The target is muconolactone D-isomerase.

Target sequence: MKILAIEHDPPNVTEDQFTKPLLVEEAQRAWELYQAGIIRELYFRADRYEAVLVLECADVDEARSVLETLPLMREKLIGFELIPLVAYPGFARLFAPEATAIPSETGAQ

Starting nanobody, numbered sequentially along the chain: QVQLQESGGGLVQAGGSLRLSCAVSGIYISLLEVYWYRQAPGKQRELVAIIRRFDTTEYADSAKGRFTISRDNTKNTVYLQMDNLKPEDTAVYYCNAKWDYERYWGQGTQVTVSS

Structure prediction before any mutation:
């Protein structure tokens, strides 16, 4: 399933905790997850440097476990809100008969 | 090698104005969030103003209505216009830039406001 992961900042994190060796390790792990097809898309928000990921996982629990393998997550320097996604169903209207009628005791439509 | 260089500090009388500059080299400022901080003797460093990507700005309460942060992408420079200066604005002013999770600091410029 597709899962949207949106970064949020935990409290009490300081800028000096984001060291260059740690950020190299972060990029390496993100690359591995991208190559494995677990991270489908990687972005920062355009208005601020907060990550937005599109994940391919079985469920939210798997997504959480995978994200915990990122060095910045392991060190508790960032967090993610996880939003499971479903396909847009509305295109079905273009190829299907009329929607099921409302039960007759509430009115015929 | 991203480098930030502040300038425009100096001595000014209360009620006066100064324009600080933060010249950036090694990266385009369009990729950055830029912060102005200040630190008075014996005090902690405090945030003054932020300019984010797409020119969204934020100000500390002490700066609202008196200070304006702006940028000129063609000069790769961020500005802090400081108007109606008060003696309590006396501090070393620092610019700070954020790219990715990295931060870069300038050396600071002294602002002194006499009564």

Every structure and effect described here is computed, and none is measured.

The first candidate puts histidine in place of Glu102 and aspartate in place of Arg103, both in the binder's CDR3. Glu102 forms a salt bridge with target Lys20, and Arg103 rests against target Glu15. This binder is predicted to engage the target far less tightly than its parent, the starting design. No reliable pose emerges. Losing the bridge and setting an acid beside Glu15 could each contribute.

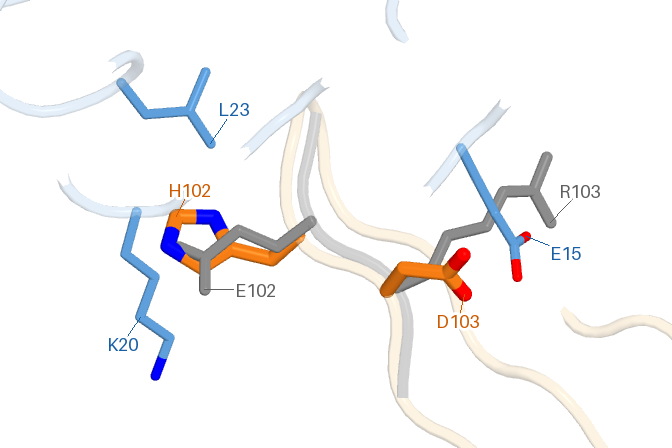
His102 and Asp103 laid onto the parent's pose near target Glu15, Lys20 and Leu23, with old side chains gray, new ones orange and target residues blue. The close-ups each come from a single predicted structure, whose polar contacts are dashed; some don't hold up in repeat predictions, and the text doesn't count them.

Again from the start come leucine in place of Glu33 (CDR1) and alanine in place of Phe54 (CDR2). Glu33 lies against target Arg48 and hydrogen-bonds to the backbone of target Tyr49, while Phe54 covers target Ala46 and Asp47. The pair is predicted to reduce affinity sharply. The model cannot place the binder with confidence. Leucine cannot make that hydrogen bond and alanine covers little surface, so either may be responsible.

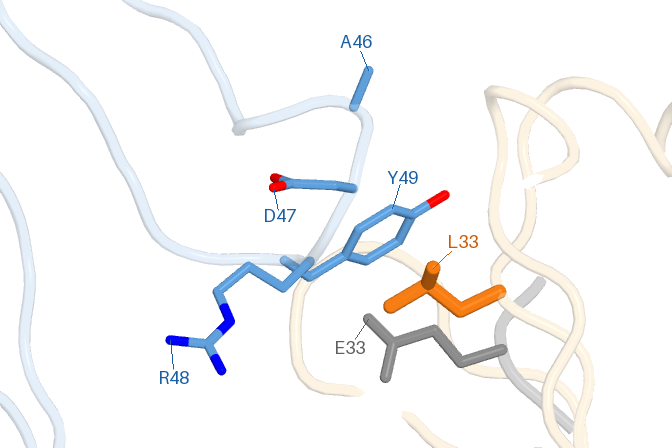
Leucine in place of Glu33, near target Ala46, Asp47, Arg48 and Tyr49.

Next are phenylalanine in place of Leu31 (CDR1) and isoleucine in place of Arg53 (CDR2). Leu31 hydrogen-bonds through its backbone to target Tyr49, and Arg53 grazes target Ala46, Asp47 and Tyr49. This binder is expected to stick much worse than the parent. Its pose is uncertain, and the old contacts do not explain so large a drop.

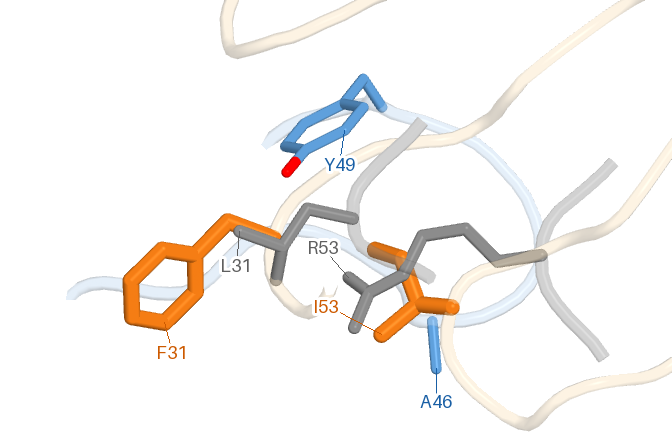
Ile53 and Phe31 near target Ala46 and Tyr49.

Another candidate has threonine in place of Arg53 and methionine in place of Arg103, the arginines near target Asp47 and Glu15 respectively. The model says this likely diminishes binding greatly. It finds no dependable arrangement. Removing two positive charges near target acids is a plausible cause.

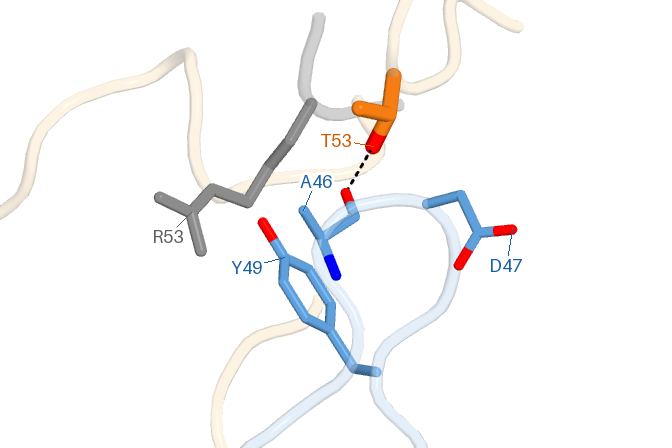
Threonine in place of Arg53, near target Ala46, Asp47 and Tyr49.

Histidine in place of Phe54 comes with alanine in place of Glu102, altering the contacts with target Ala46 and Asp47 and with target Lys20. The complex is predicted to form far less readily. With no trustworthy pose, the loss cannot be divided between the more polar ring and the missing acid.

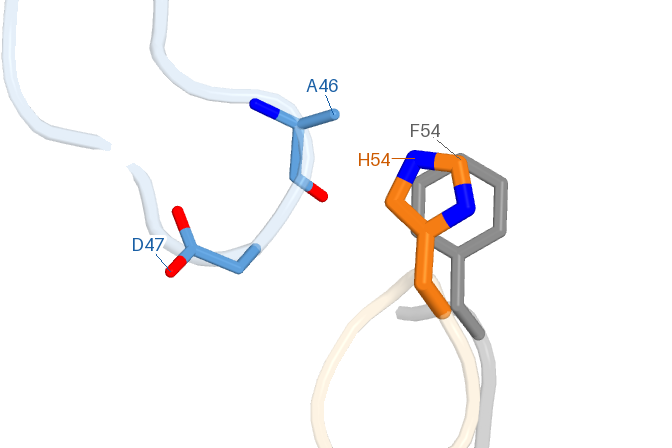
Histidine in place of Phe54, near target Ala46 and Asp47.

Glycine in place of Asp100 changes a CDR3 residue that leans on target Phe44. With this mutation, the binder is predicted to bind better, and it becomes the parent. Gly100 only skims target Phe44 and Tyr49, while binder Lys98 now settles against Tyr49. Glycine probably spares a charge from lying against an aromatic ring, and may let the loop fit more closely.

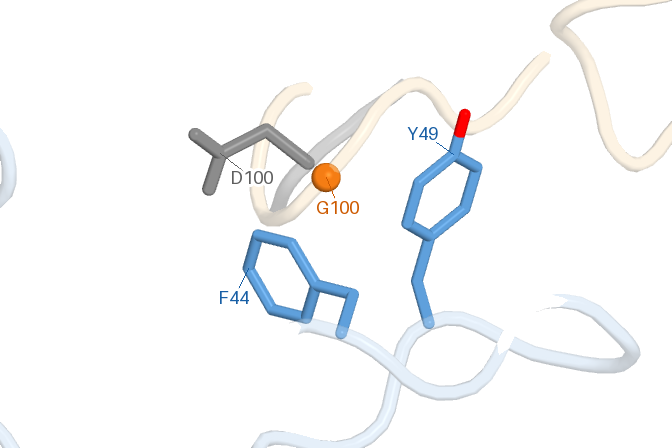
Glycine in place of Asp100, near target Phe44 and Tyr49.

The Gly100 parent receives arginine in place of Leu31, whose backbone bonds to target Tyr49, and aspartate in place of Phe54, which covers target Ala46 and Asp47. Predicted engagement is far less tight than the parent's. Arg31 keeps the backbone bond, but Asp54 hardly reaches Asp47. Binder Arg103 gains target Phe18, while binder Arg52 and Lys98 lose target Arg48 and Tyr49. Weaker packing along this target loop may explain the result.

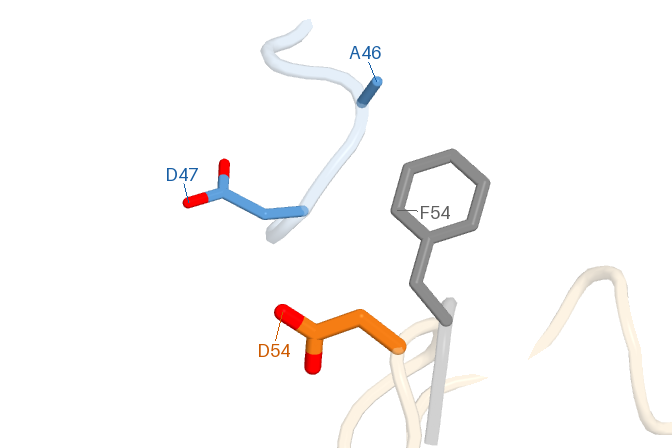
Aspartate in place of Phe54, near target Ala46 and Asp47.

Alanine in place of Gly100 is paired with glycine in place of Arg103. The old residues skim target Phe44 and Tyr49 and lean on target Glu15, respectively. The computed effect is a large reduction in affinity. No convincing pose results. The added methyl may crowd the loop, or the missing arginine may matter more.

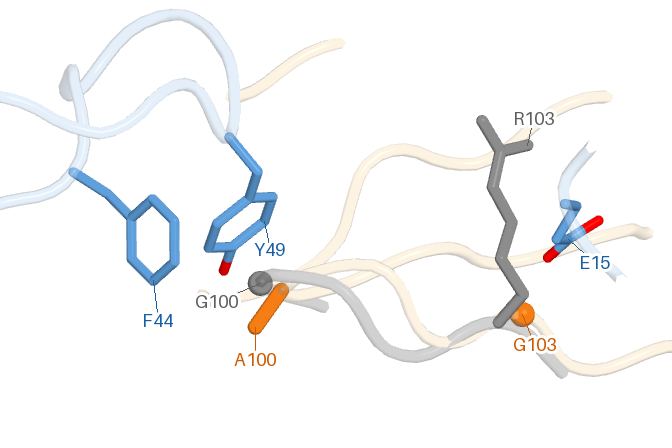
Ala100 and Gly103 near target Glu15, Phe44 and Tyr49.

Leucine in place of Arg53 is tried alone. In this parent, the arginine lies against target Tyr49. The candidate is predicted to stick worse than the parent. Leu53 contacts target Ala46 instead, apparently a poor exchange for the aromatic contact in this setting.

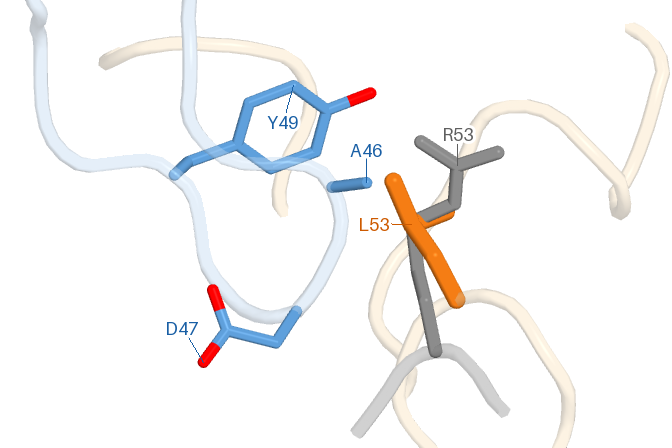
Leucine in place of Arg53, near target Ala46, Asp47 and Tyr49.

Asparagine in place of Gly100 adds a side chain where the binder brushes target Phe44 and Tyr49. According to the model, this likely diminishes binding severely. The pose becomes unreliable. Asparagine is neutral, so charge alone seems not to be the issue here, and size or backbone freedom probably counts.

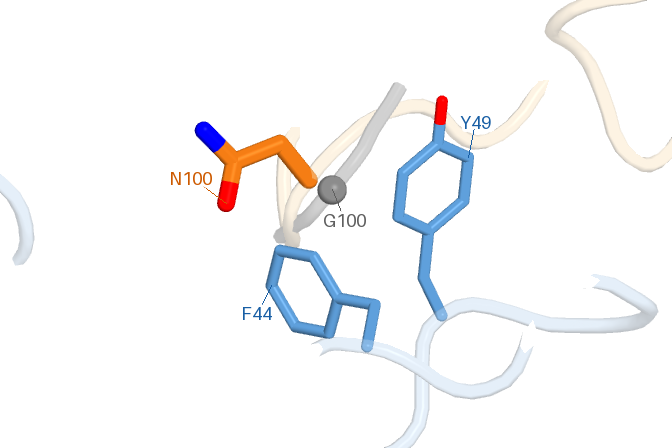
Asparagine in place of Gly100, near target Phe44 and Tyr49.

Tyrosine in place of Lys98, which rests on target Tyr49, comes with isoleucine in place of Gly100, beside target Phe44. The modelled complex forms much less readily. No placement is credible. Bulk at position 100 is a suspect, though the tyrosine may also contribute.

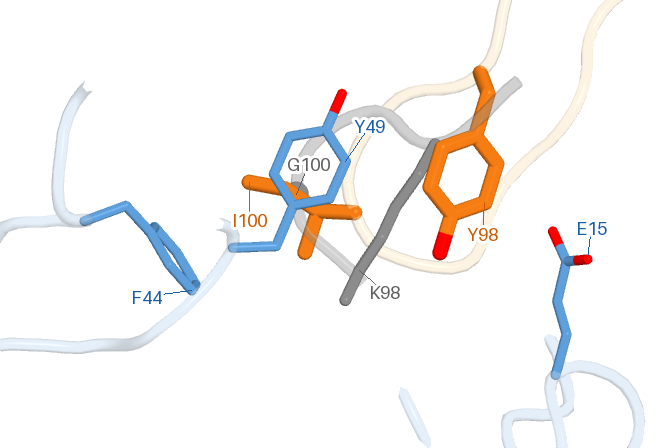
Tyr98 and Ile100 near target Glu15, Phe44 and Tyr49.

Elsewhere in CDR3, tyrosine goes in place of Trp99 and threonine in place of Tyr101. Trp99 touches target Tyr49. Tyr101 hydrogen-bonds to target Glu7 and nestles among target Phe18, Leu23, Phe44, Leu72 and Ile78. With these mutations, the binder is expected to bind far worse. The model settles on no firm pose. Threonine is probably too short to fill that hydrophobic pocket and reach Glu7, although its effect is not isolated.

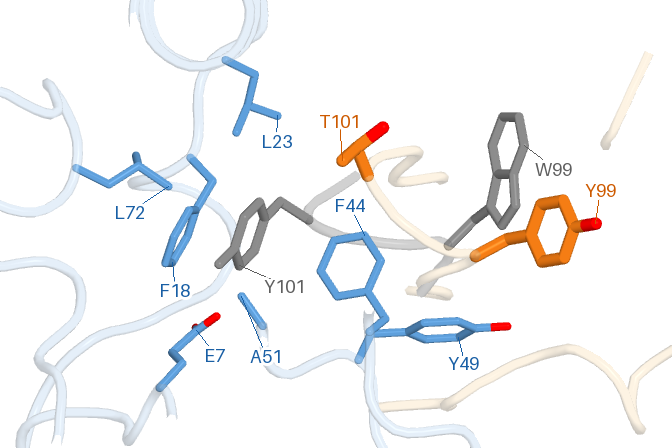
Thr101 and Tyr99 near target Glu7, Phe18, Leu23, Phe44, Tyr49 and Leu72.

The next candidate has glutamate in place of Leu31, with its backbone bond to target Tyr49, and tyrosine in place of Arg52, a CDR2 residue lying against target Arg48. It is predicted to engage more tightly than the parent and replaces it. Glu31 keeps the bond, Tyr52 keeps the Arg48 contact, and binder Glu58 gains a salt bridge to Arg48. A neutral ring plausibly suits an arginine better than another positive charge does, but the two mutations share the credit.

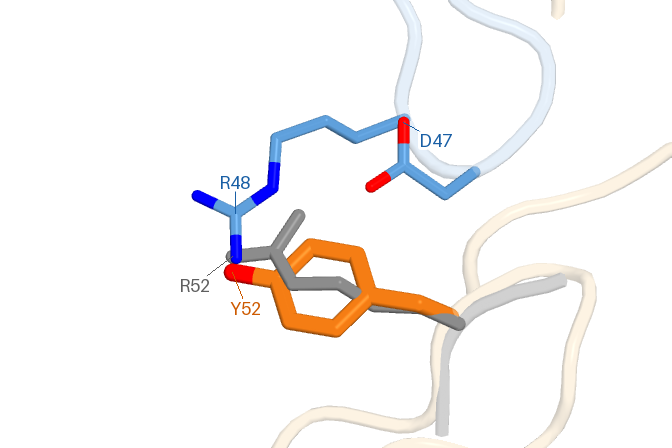
Tyrosine in place of Arg52, near target Asp47 and Arg48.

On this new parent, serine goes in place of Gly100, which still brushes target Phe44 and Tyr49. The mutation is predicted to reduce affinity. Ser100 presses on Phe44 and binder Arg53 gains target Asp47, but binder Tyr37, Lys98 and Tyr101 lose target Glu15, Tyr49 and Ile78, respectively. Even a small side chain seems to unseat the loop.

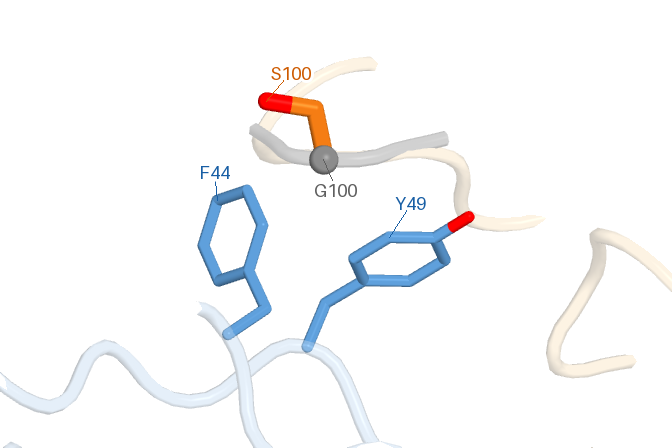
Serine in place of Gly100, near target Phe44 and Tyr49.

Aspartate in place of Phe54 is now paired with aspartate in place of Glu102. Phe54 covers target Ala46 and Asp47, and Glu102 by now only grazes target Leu23. This binder is expected to stick better than the parent, and both mutations carry forward. Asp54 forms a salt bridge with target Arg48 despite the like charge of nearby Asp47, while Asp102 stays marginal. Binder Arg103 gains a bridge to target Glu15 and contact with target Phe18, and binder Arg45 loses its bridge to Glu15. Asp54 made no such bridge alongside Arg31 and Arg52, so its value probably depends on its neighbours.

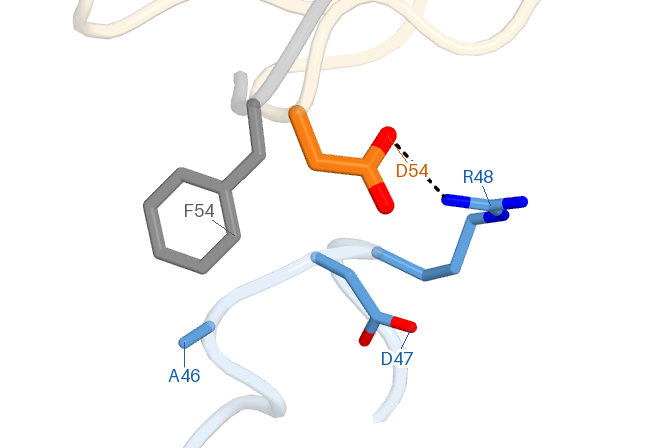
Aspartate in place of Phe54, near target Ala46, Asp47 and Arg48.

From there, serine goes in place of Tyr52, which lies on target Arg48, and glutamate in place of Asp102, which skims target Leu23. The model says the pair likely diminishes binding greatly. Ser52 scarcely reaches target Asp47 and Arg48, Glu102 just brushes target Lys20 and Leu23, and binder Asp54 is no longer near Asp47. Losing the ring against Arg48 is the likelier cause, since position 102 makes little contact either way.

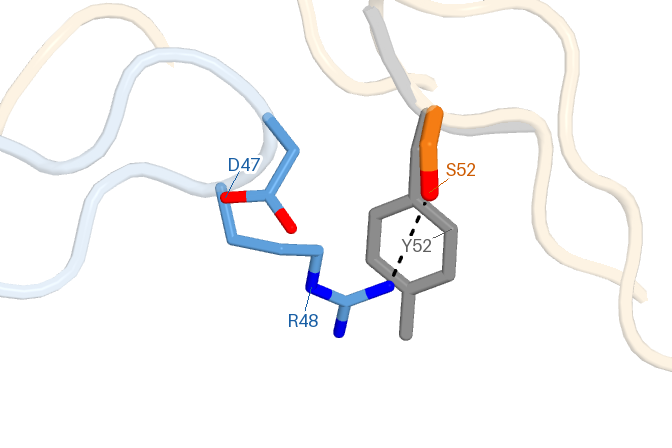
Serine in place of Tyr52, near target Asp47 and Arg48.

Aspartate in place of Gly100, beside target Phe44, comes with isoleucine in place of Arg103, which bridges to target Glu15 and touches target Phe18. The complex is predicted to form far less readily. Asp100 leans on Phe44 again, and Ile103 touches only Glu15, without a bridge. Binder Trp105 shifts its hydrogen bond from target Asp16 to Glu15. Both the restored side chain and the lost charge probably cost something.

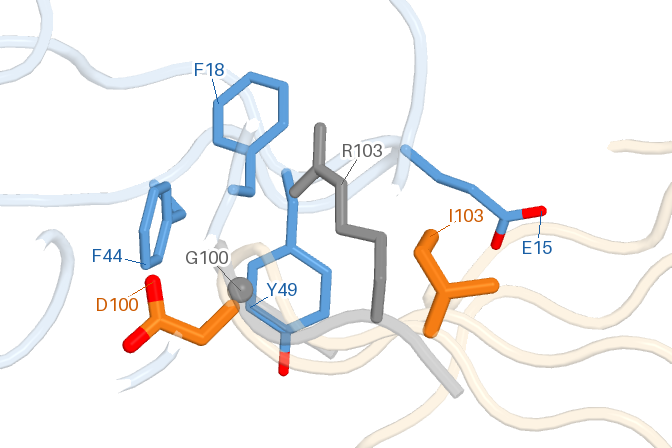
Ile103 and Asp100 near target Glu15, Phe18, Phe44 and Tyr49.

Leucine in place of Arg53 returns on the current parent, where the arginine hydrogen-bonds to the backbone of target Ala46 and rests on target Tyr49. With it, the binder is predicted to bind about equally well, and the parent stays. Leu53 lies along target Ala46 through Tyr49 and makes a backbone-to-backbone hydrogen bond with Asp47. These contacts appear to offset those lost, as they did not in the earlier setting.

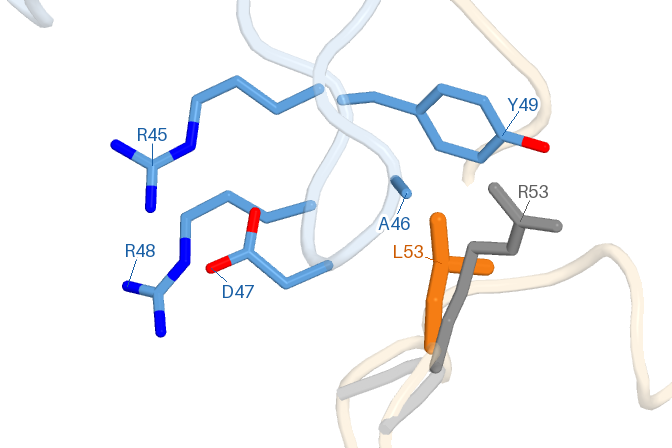
Leucine in place of Arg53, near target Arg45, Ala46, Asp47, Arg48 and Tyr49.

The best design overall carries Glu31, Tyr52, Asp54, Gly100 and Asp102. It is predicted to bind far better than the start, with moderate confidence in its interface.

Final sequence: QVQLQESGGGLVQAGGSLRLSCAVSGIYISELEVYWYRQAPGKQRELVAIIYRDDTTEYADSAKGRFTISRDNTKNTVYLQMDNLKPEDTAVYYCNAKWGYDRYWGQGTQVTVSS

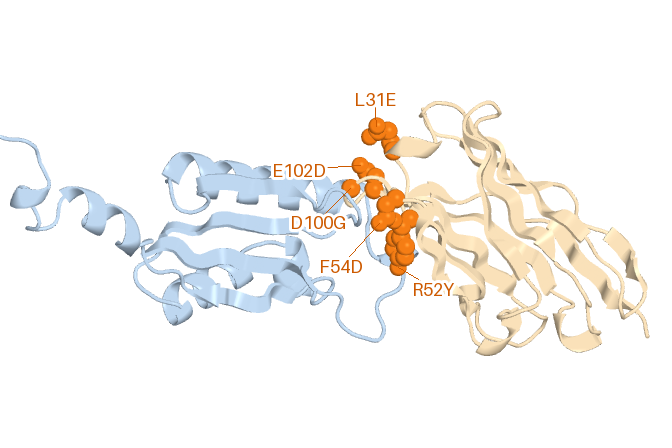
The final complex, with the target pale blue, the binder pale orange and side chains that differ from the start as orange spheres.

The predictions favor a binder that holds three parts of this target. The hydrophobic pocket around target Phe18, Leu23 and Phe44 takes binder Tyr101, a large ring with a hydroxyl for target Glu7, next to a glycine at position 100. Target Glu15 and Asp16 suit positive charges and hydrogen-bond donors, supplied by binder Arg103 and framework Arg45 and Trp105. On the target loop from Ala46 to Tyr49, Arg48 suits aromatic, acidic and polar partners: binder Tyr52, Asp54, Glu33 and Thr56. Target Tyr49 is held by hydrogen bonds from binder Glu33 and the backbone of residue 31, with binder Arg53 and Lys98 lying against it.

The predictions argue against any of the side chains tried at binder position 100. More tentatively, since these mutations came in pairs, they disfavor shrinking Tyr101 or Tyr52, replacing Glu33 or Arg103, and putting a positive charge beside target Arg48. Preferences at binder positions 53 and 54 appear to depend on the surrounding residues.